# Tuning an antibody Fv against an Ada DNA repair metal-binding domain

The surface covered by this antibody is built mostly from loops, flanked by short stretches of helix, and it mixes hydrophobic side chains with charged ones. It belongs to an Ada DNA repair metal-binding domain-containing protein from Alphaproteobacteria. All structures and binding outcomes here are computer predictions, not measurements.

Target sequence: MCDDDTRWRAIETCDVKAAGTFVYGRDADRIYHSPICRTRPERDGVRFFDTPEAARQQGFRPCKDCYPDQAAWLAGASRWM

Starting Fv: VH: QVQLVQSGAELKKPGSSVKVSCKASGYTFTKYYMNWVKQAPGQGLEWIGRILPGDGDTHYNQDFKDKATLTVDKSTNTAYMELSSLRSEDTAVYYCARQDLIWLVDWGQGTLVTVSS VL: DIQMTQSPSTLSASVGDRVTITCKASENTRSLLSWYQQKPGKAPKLLIYGNSELHTGVPSRFSGSGSGTDFTLTISSLQPDDFATYYCGQPYDGSLTFGQGTKVEVK

Predicted starting complex, target first:
Amino acid sequence: MCDDDTRWRAIETCDVKAAGTFVYGRDADRIYHSPICRTRPERDGVRFFDTPEAARQQGFRPCKDCYPDQAAWLAGASRWM
Amino acid sequence: QVQLVQSGAELKKPGSSVKVSCKASGYTFTKYYMNWVKQAPGQGLEWIGRILPGDGDTHYNQDFKDKATLTVDKSTNTAYMELSSLRSEDTAVYYCARQDLIWLVDWGQGTLVTVSS
Amino acid sequence: DIQMTQSPSTLSASVGDRVTITCKASENTRSLLSWYQQKPGKAPKLLIYGNSELHTGVPSRFSGSGSGTDFTLTISSLQPDDFATYYCGQPYDGSLTFGQGTKVEVK
Repeated sequence: MCDDDTRWRAIETCDVKAAGTFVYGRDADRIYHSPICRTRPERDGVRFFDTPEAARQQGFRPCKDCYPDQAAWLAGASRWM
Repeated sequence: QVQLVQSGAELKKPGSSVKVSCKASGYTFTKYYMNWVKQAPGQGLEWIGRILPGDGDTHYNQDFKDKATLTVDKSTNTAYMELSSLRSEDTAVYYCARQDLIWLVDWGQGTLVTVSS
Repeated sequence: DIQMTQSPSTLSASVGDRVTITCKASENTRSLLSWYQQKPGKAPKLLIYGNSELHTGVPSRFSGSGSGTDFTLTISSLQPDDFATYYCGQPYDGSLTFGQGTKVEVK
């Protein structure tokens, strides 16, 4: 329903509560990120994944700067594992 | 409740090495980076590096890449930092700290390492 | 590398005072900055993460604000337990950089 638009807004605003609830990436570099990554993507070309595993299954690799796989107790977000 | 319990104070001679331990409890050790932080006497905090116990992924502050070696023992939930070729400027309190997301949430009590000639 | 500059280095205050500590980043950092409290002989404690989110158990008199390169920690009414040294911390490109600290001491 509004999941992708809600997810994009979380990236735009660096919403800490979104960390650990999804990851995103672009086919151009095949790197996936936490919503709180310092990277500032443009909306066009961003793909959303429910989990780091889903991103990896599509050939994406984790960003080394924002730790997109790490569990997020602090933010109250869903835990992957 | 998360606890990080570090090994006791060390008195070392220049040129030797030291291995500081940090035993973790109260959380899933393999899922969170363990960080190490230096605080020289009367000084601020300086980040040394981090290690993810689950796979050994490690990242060092460039200033410490030839000084510190980070390891873990998953069977005992213990992180280690080894400092090599000790010099007087390595005298400091060293902290381990558990990372949650990108911030240091839980800290050990610190280990004083004193290097004296 | 990013540089974090705190001011003031030392601040004298009385119980009940409003205390403001600033931290300036050499580059725009998004809202990822954290604040730590350290008392003599003790480990640092996380107070605020994500610029303005209070860590569990931190009193509401602490607040964080700011954006871009300029960030503040505010203690709205200083209490005896608040005399300590405060550090900002900033993750940047896989590293972590701390400000040099601000000591809040009894006037």

Numbering is sequential along each chain. Antibody residues are labelled heavy or light; all others belong to the target.

In the starting model, heavy CDR3 lies against the target's Val16, Ala19, Ile36 and the stretch from Ala72 to Leu74. Heavy CDR1 and CDR2 meet Tyr67, while the light chain reaches Cys14, Lys17, Arg38 and Asp65. Each variant is built on, and compared with, the best design so far, called the template.

## Variant 1

Heavy V105N + light L32Y + light D93L is predicted to impair binding severely. In the template, heavy Val105 rests on Leu74, light Leu32 contacts Cys14 and Ile36, and light Asp93 forms a salt bridge with Arg38. The variant cannot be placed reliably on the target. A polar amide beside leucine, a bulkier ring and a lost charge pair are all possible causes.

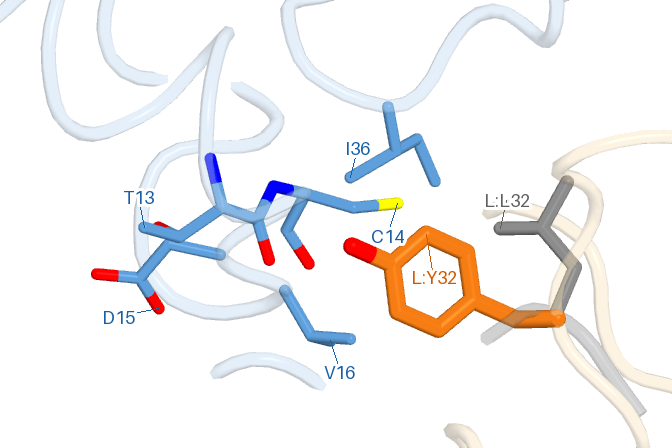
Light L32Y overlaid on the template's pose near Cys14 and Ile36, with the old side chain gray, the new one orange and target residues blue. In every panel, a dashed line is a polar contact in that particular model; only those that persist from model to model count as bonds in the text.

## Variant 2

Heavy R98H + L101F + V105P is computed to be highly unfavorable. These CDR3 positions originally touch Trp73, the Ala19 and Ala72 pair, and Leu74, respectively. No dependable complex emerges. Phenylalanine may crowd the alanines, or proline may distort the loop, but the effects cannot be separated.

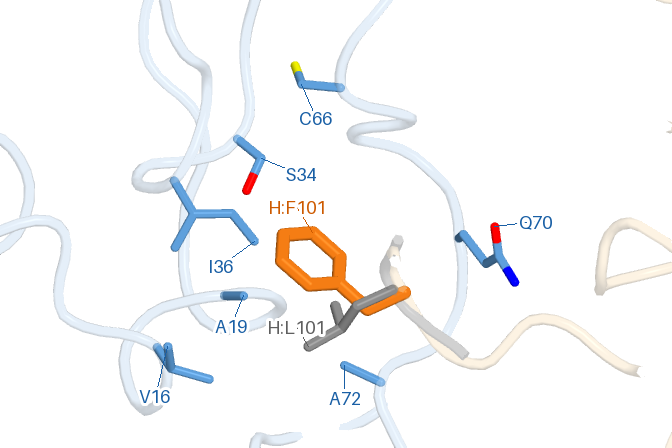
Heavy L101F overlaid on the template's pose near Ala19, Ile36 and Ala72.

## Variant 3

With heavy D57R + L101Y, the Fv is predicted to bind far worse. Heavy Asp57 only grazes Lys64, but arginine would bring a like charge toward that lysine. The model again fails to settle on a pose with an aromatic ring at heavy 101, hinting that the space by Ala19 and Ala72 suits leucine better. Neither mutation is isolated.

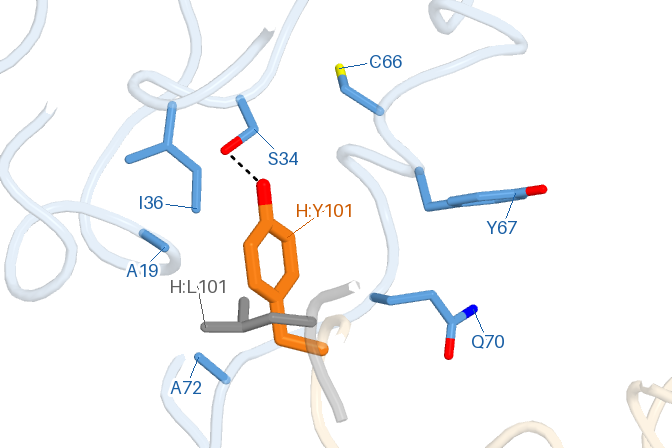
Heavy L101Y near Ala19, Tyr67 and Ala72.

## Variant 4

Heavy Q99I + light D93Y leaves predicted binding about the same. Heavy Ile99 sits against Tyr67, which the glutamine scarcely reached. Light Tyr93 trades the salt bridge with Arg38 for a hydrogen bond and packing, and light Glu27 pairs with that arginine instead. This substitute partner may explain the tolerance. The starting design remains the template.

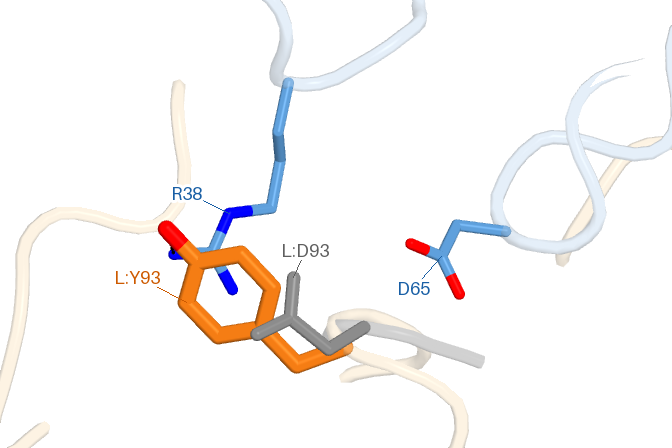
Light D93Y beside Arg38 and Asp65.

## Variant 5

Heavy Y33F has no appreciable effect on predicted binding. The CDR1 ring lies against Tyr67 with or without its hydroxyl, which therefore seems dispensable. Heavy Arg50 loses its hold on Tyr67, while light Arg30 gains a hydrogen bond to the Thr39 backbone. The template is unchanged.

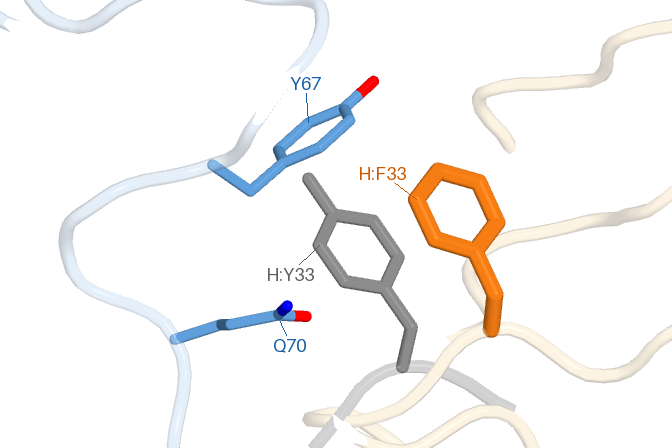
Heavy Y33F beside Tyr67 and Gln70.

## Variant 6

Heavy Y33F + heavy W103F + light G94H is predicted to improve binding. The smaller heavy Phe103 keeps Val16 and Leu74 but gives up Ile36. Light Gly94 offered only backbone hydrogen bonds, to Asp65 and Tyr67; histidine both hydrogen-bonds to Asp65 and lies against it. Around Tyr67, heavy Phe33 stays in place while heavy Leu52, Asp57 and His59 take over from heavy Arg50.

Since heavy Y33F alone was neutral, the gain probably needs one or both of the other mutations. All three enter the template.

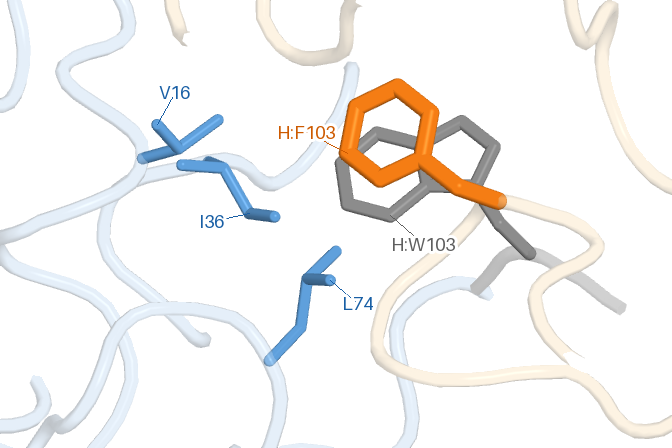
Heavy W103F near Val16, Ile36 and Leu74.

## Variant 7

Light G50R alone is predicted to weaken binding drastically. This CDR2 glycine sits at the edge of contact with Val16, and with arginine the model finds no convincing placement. A long side chain probably has no room here, and its charge could be unwelcome near Lys17.

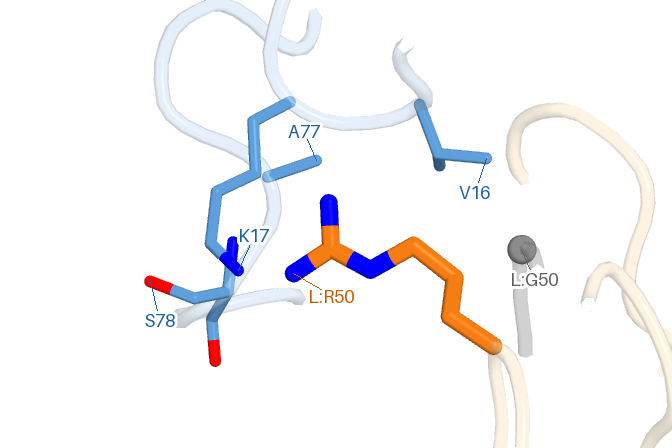
Light G50R near Val16 and Lys17.

## Variant 8

For heavy Y32M + light Y49G, predicted binding is essentially unchanged. Heavy 32 exchanges contact with Ala71 for contact with Met81. Removing the ring of framework residue light Tyr49 ends its packing on Val16 and Leu74, and heavy Asp100 and Val105 also let go of Leu74. The contacts do not explain why these losses cost so little. Neither mutation is kept.

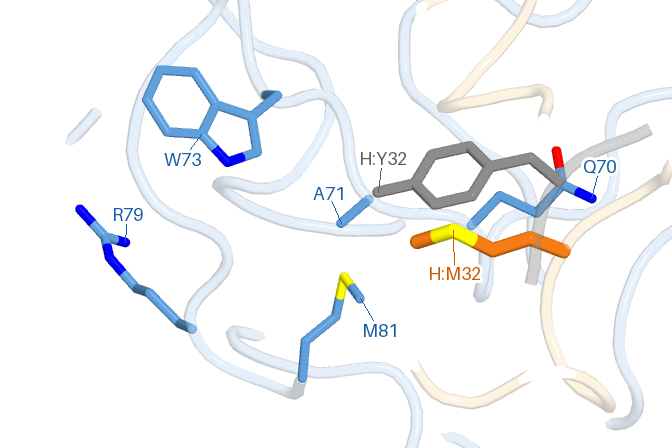
Heavy Y32M near Ala71, Trp73 and Met81.

## Variant 9

Light S31D is computed to be neutral. Neither serine nor aspartate at this CDR1 position makes lasting contact with the target, so the new charge apparently has nothing to act on. Heavy Leu101 picks up Leu74 without evident benefit, and the template stands.

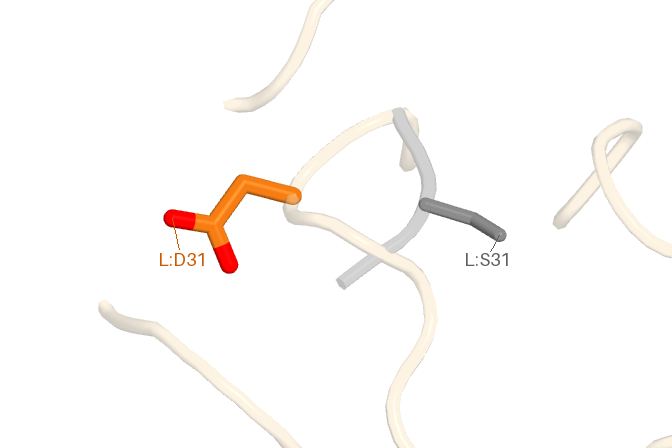
Light S31D, with the old binder overlaid on the new pose and no target residue close enough to draw.

## Variant 10

Light G50T is predicted to impair binding. Threonine makes real contact with Val16, which glycine hardly did, but heavy Phe103 and light Tyr49 lose that valine, and light Leu32 loses Ile36. The added side chain seems to displace better packing. Together with the arginine result, this suggests that light 50 needs to stay very small.

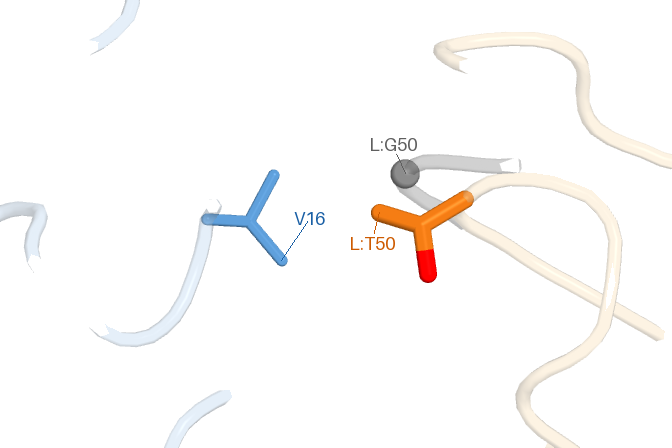
Light G50T beside Val16.

## Variant 11

Heavy Y27I + heavy D100Y + light G50V is computed to be strongly unfavorable. In the template, heavy Tyr27 touches Trp73, and heavy Asp100 hydrogen-bonds to the backbone of Trp73 and Leu74. Such backbone groups at the start of a helix suit a compact carboxylate, which tyrosine cannot imitate. Valine also adds bulk at light 50. With no trustworthy pose, the loss cannot be apportioned.

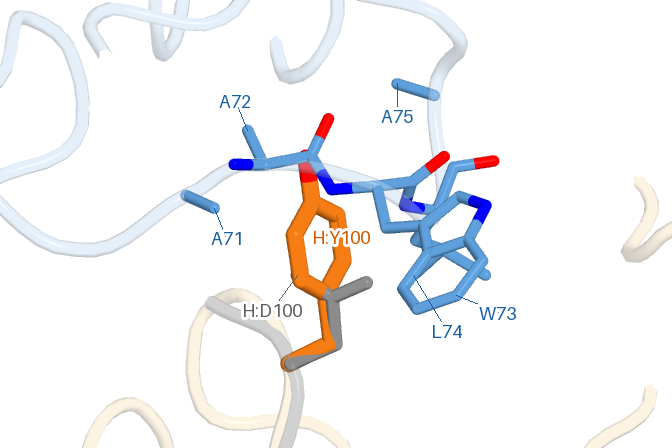
Heavy D100Y overlaid on the template's pose near Ala72, Trp73 and Leu74.

## Variant 12

Light Y92E is predicted to strengthen binding. The CDR3 tyrosine lay against Arg38, whereas glutamate makes only glancing contact in this model. Nearby, light Arg30 gains a hydrogen bond to the Ile36 backbone, light His94 gains one to the Lys64 backbone, and light Asp93 closes on Asp65. A negative charge near Arg38 may help, as may the room left by the ring. This variant becomes the template.

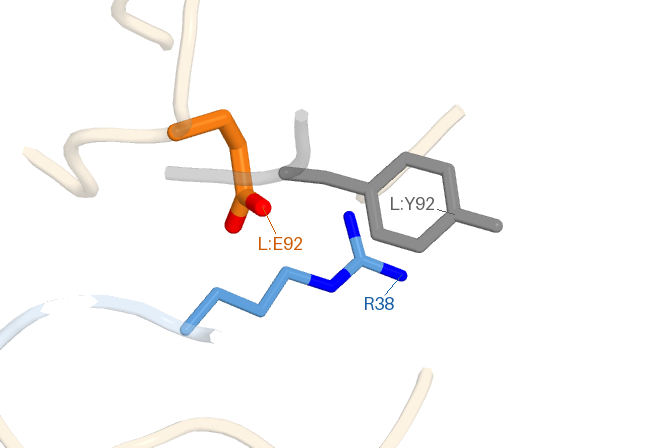
Light Y92E beside Arg38.

## Variant 13

Heavy D100N + heavy F103R + light G50R is predicted to bind much worse, and its position on the target is uncertain. Heavy 100 loses its charge beside the Trp73 backbone, and heavy 103 brings a charged group to hydrophobic Val16 and Leu74. Light G50R was already very damaging alone, so little can be concluded about the heavy mutations.

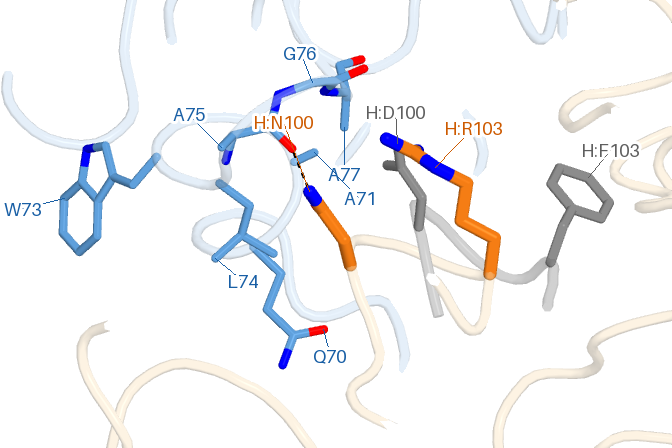
Heavy D100N + F103R near Trp73, Leu74 and Ala75.

## Variant 14

Heavy Y32S + R98M is computed to be favorable. In this template both original side chains are marginal: heavy Tyr32 brushes Gln70 and Met81, and heavy Arg98 brushes Trp73. The serine only skims Ala71 and Trp73, and the methionine makes no stable contact.

The new bonds appear elsewhere, as heavy Lys31 and Leu101 form backbone-to-backbone hydrogen bonds with Ala71. Trimming bulk may let the loops approach more closely. Both mutations are carried forward, with neither credited alone.

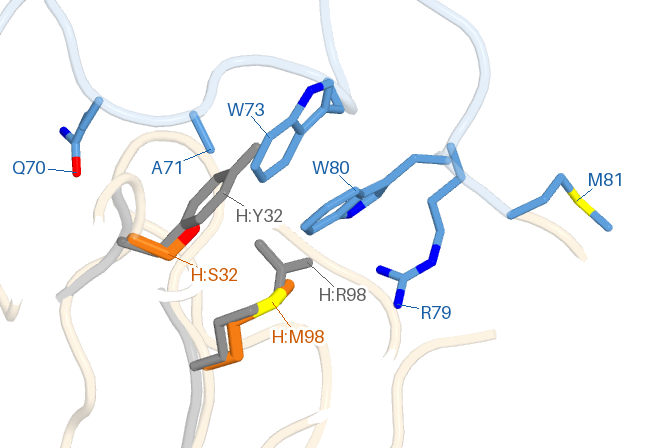
Heavy Y32S + R98M near Ala71, Trp73 and Met81.

## Variant 15

With heavy F33I, the Fv is predicted to bind worse. Isoleucine still touches Tyr67, and the light chain even gains some packing, so the contacts give no clear cause. Because tyrosine and phenylalanine performed alike here, a flat aromatic ring probably matches Tyr67 better than a branched side chain does.

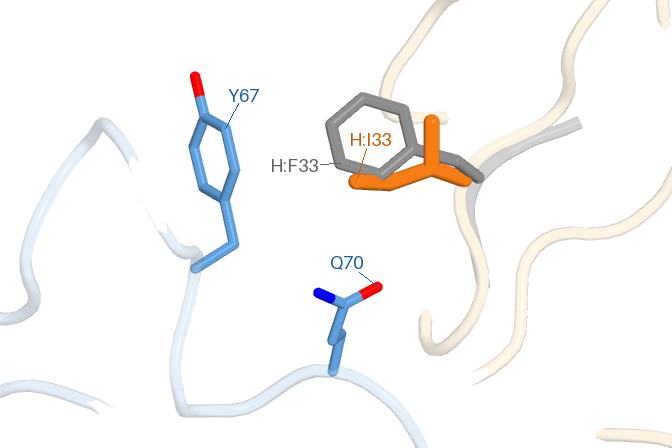
Heavy F33I beside Tyr67 and Gln70.

## Variant 16

Heavy K31R + light S31T + light H94G is predicted to weaken binding. Heavy Arg31 retains the backbone bond with Ala71 and adds a hydrogen bond to the Asp69 backbone, while light 31 remains out of contact. Returning light 94 to glycine removes its hydrogen bonds to Asp65 and the Lys64 backbone. That loss is the likeliest cause, though it is not isolated.

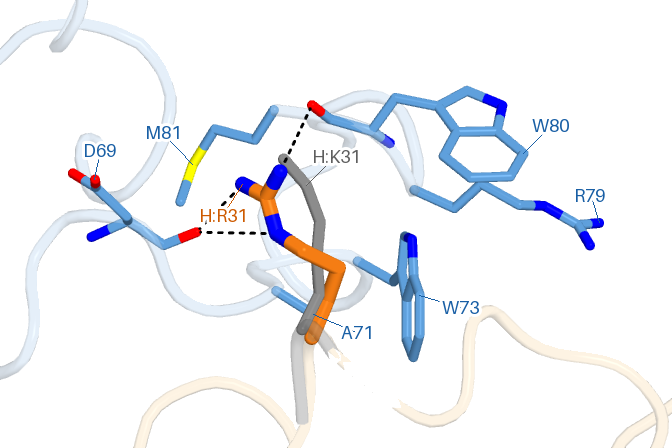
Heavy K31R near Asp69, Ala71 and Trp73.

## Variant 17

Heavy S32Y + heavy D100N + light E92Y is predicted to impair binding sharply. Heavy Tyr32 now presses on Trp73, and the backbone bonds with Ala71 disappear. Heavy Asn100 still touches Trp73 and Leu74 but no longer hydrogen-bonds to their backbone. Light Glu92, which forms a salt bridge with Arg38 in the current template, gives way to a tyrosine that lies along the arginine and bonds to its backbone. Heavy Asp57 also loses its salt bridge with Lys64. The added packing seems a poor exchange for these polar interactions.

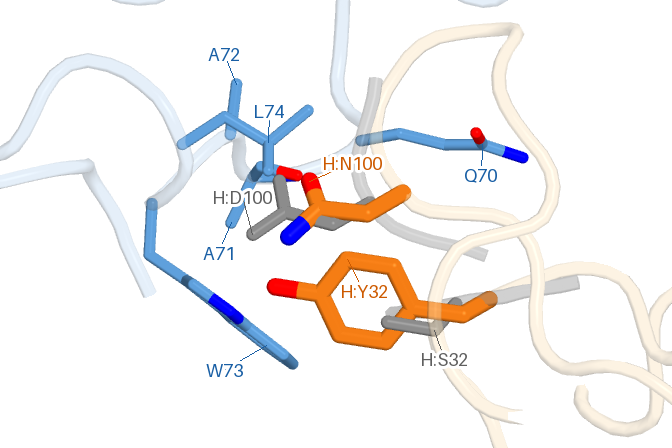
Heavy D100N + S32Y near Ala71, Trp73 and Leu74.

## Variant 18

Heavy D55S + heavy D106E + light L32V is computed to be unfavorable. Serine abandons the salt bridge between heavy Asp55 and Lys64, and the shorter light Val32 keeps Cys14 but no longer reaches Ile36. Heavy 106 stays clear of the target in both forms. Either lost contact could account for the decline, despite small gains at Ala72 and Arg38.

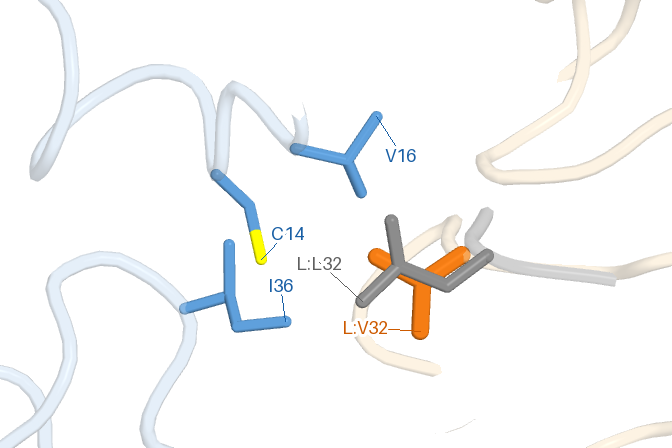
Light L32V near Cys14, Val16 and Ile36.

## The resulting design

The best design is variant 14, which carries heavy Y32S + Y33F + R98M + W103F and light Y92E + G94H. It is predicted to bind far better than the starting Fv, and its interface is modelled with confidence.

Final Fv: VH: QVQLVQSGAELKKPGSSVKVSCKASGYTFTKSFMNWVKQAPGQGLEWIGRILPGDGDTHYNQDFKDKATLTVDKSTNTAYMELSSLRSEDTAVYYCAMQDLIFLVDWGQGTLVTVSS VL: DIQMTQSPSTLSASVGDRVTITCKASENTRSLLSWYQQKPGKAPKLLIYGNSELHTGVPSRFSGSGSGTDFTLTISSLQPDDFATYYCGQPEDHSLTFGQGTKVEVK

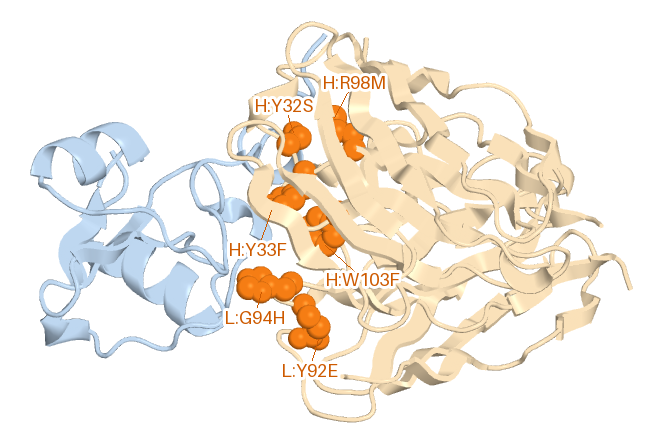
The final complex, with the target pale blue, the binder pale orange and side chains that differ from the start shown as orange spheres.

## What this target wants from a binder

The predictions favor moderately sized hydrophobic side chains in the center of the site. Heavy Leu101 covers Ala19 and Ala72, heavy Ile102 and light Leu32 meet Ile36, heavy Phe103 spans Val16 and Leu74, and heavy Val105 adds to the cover of Leu74. Tyr67 is best met by an aromatic ring at heavy 33, supported by heavy Leu52, Asp57 and His59.

They also favor close access to the target's backbone. Heavy Asp100 bonds to Trp73 and Leu74, and the pairing of heavy Ser32 with Met98 accompanies main-chain bonds to Ala71.

At the rim, the favored design sets acids against the target's basic residues: heavy Asp55 and Asp57 at Lys64, light Glu53 at Lys17, and light Glu92 at Arg38. Light His94 supplies hydrogen bonds to Asp65 and the Lys64 backbone.

The clearest changes to avoid, from single mutations, are added bulk at light Gly50 and loss of the ring at heavy 33. Aromatic residues at heavy 101 and replacements for heavy Asp100 or Val105 also look risky, although they appear only in combinations. Above all, the predictions favor a new contact only when it leaves the neighboring packing and hydrogen bonds well satisfied.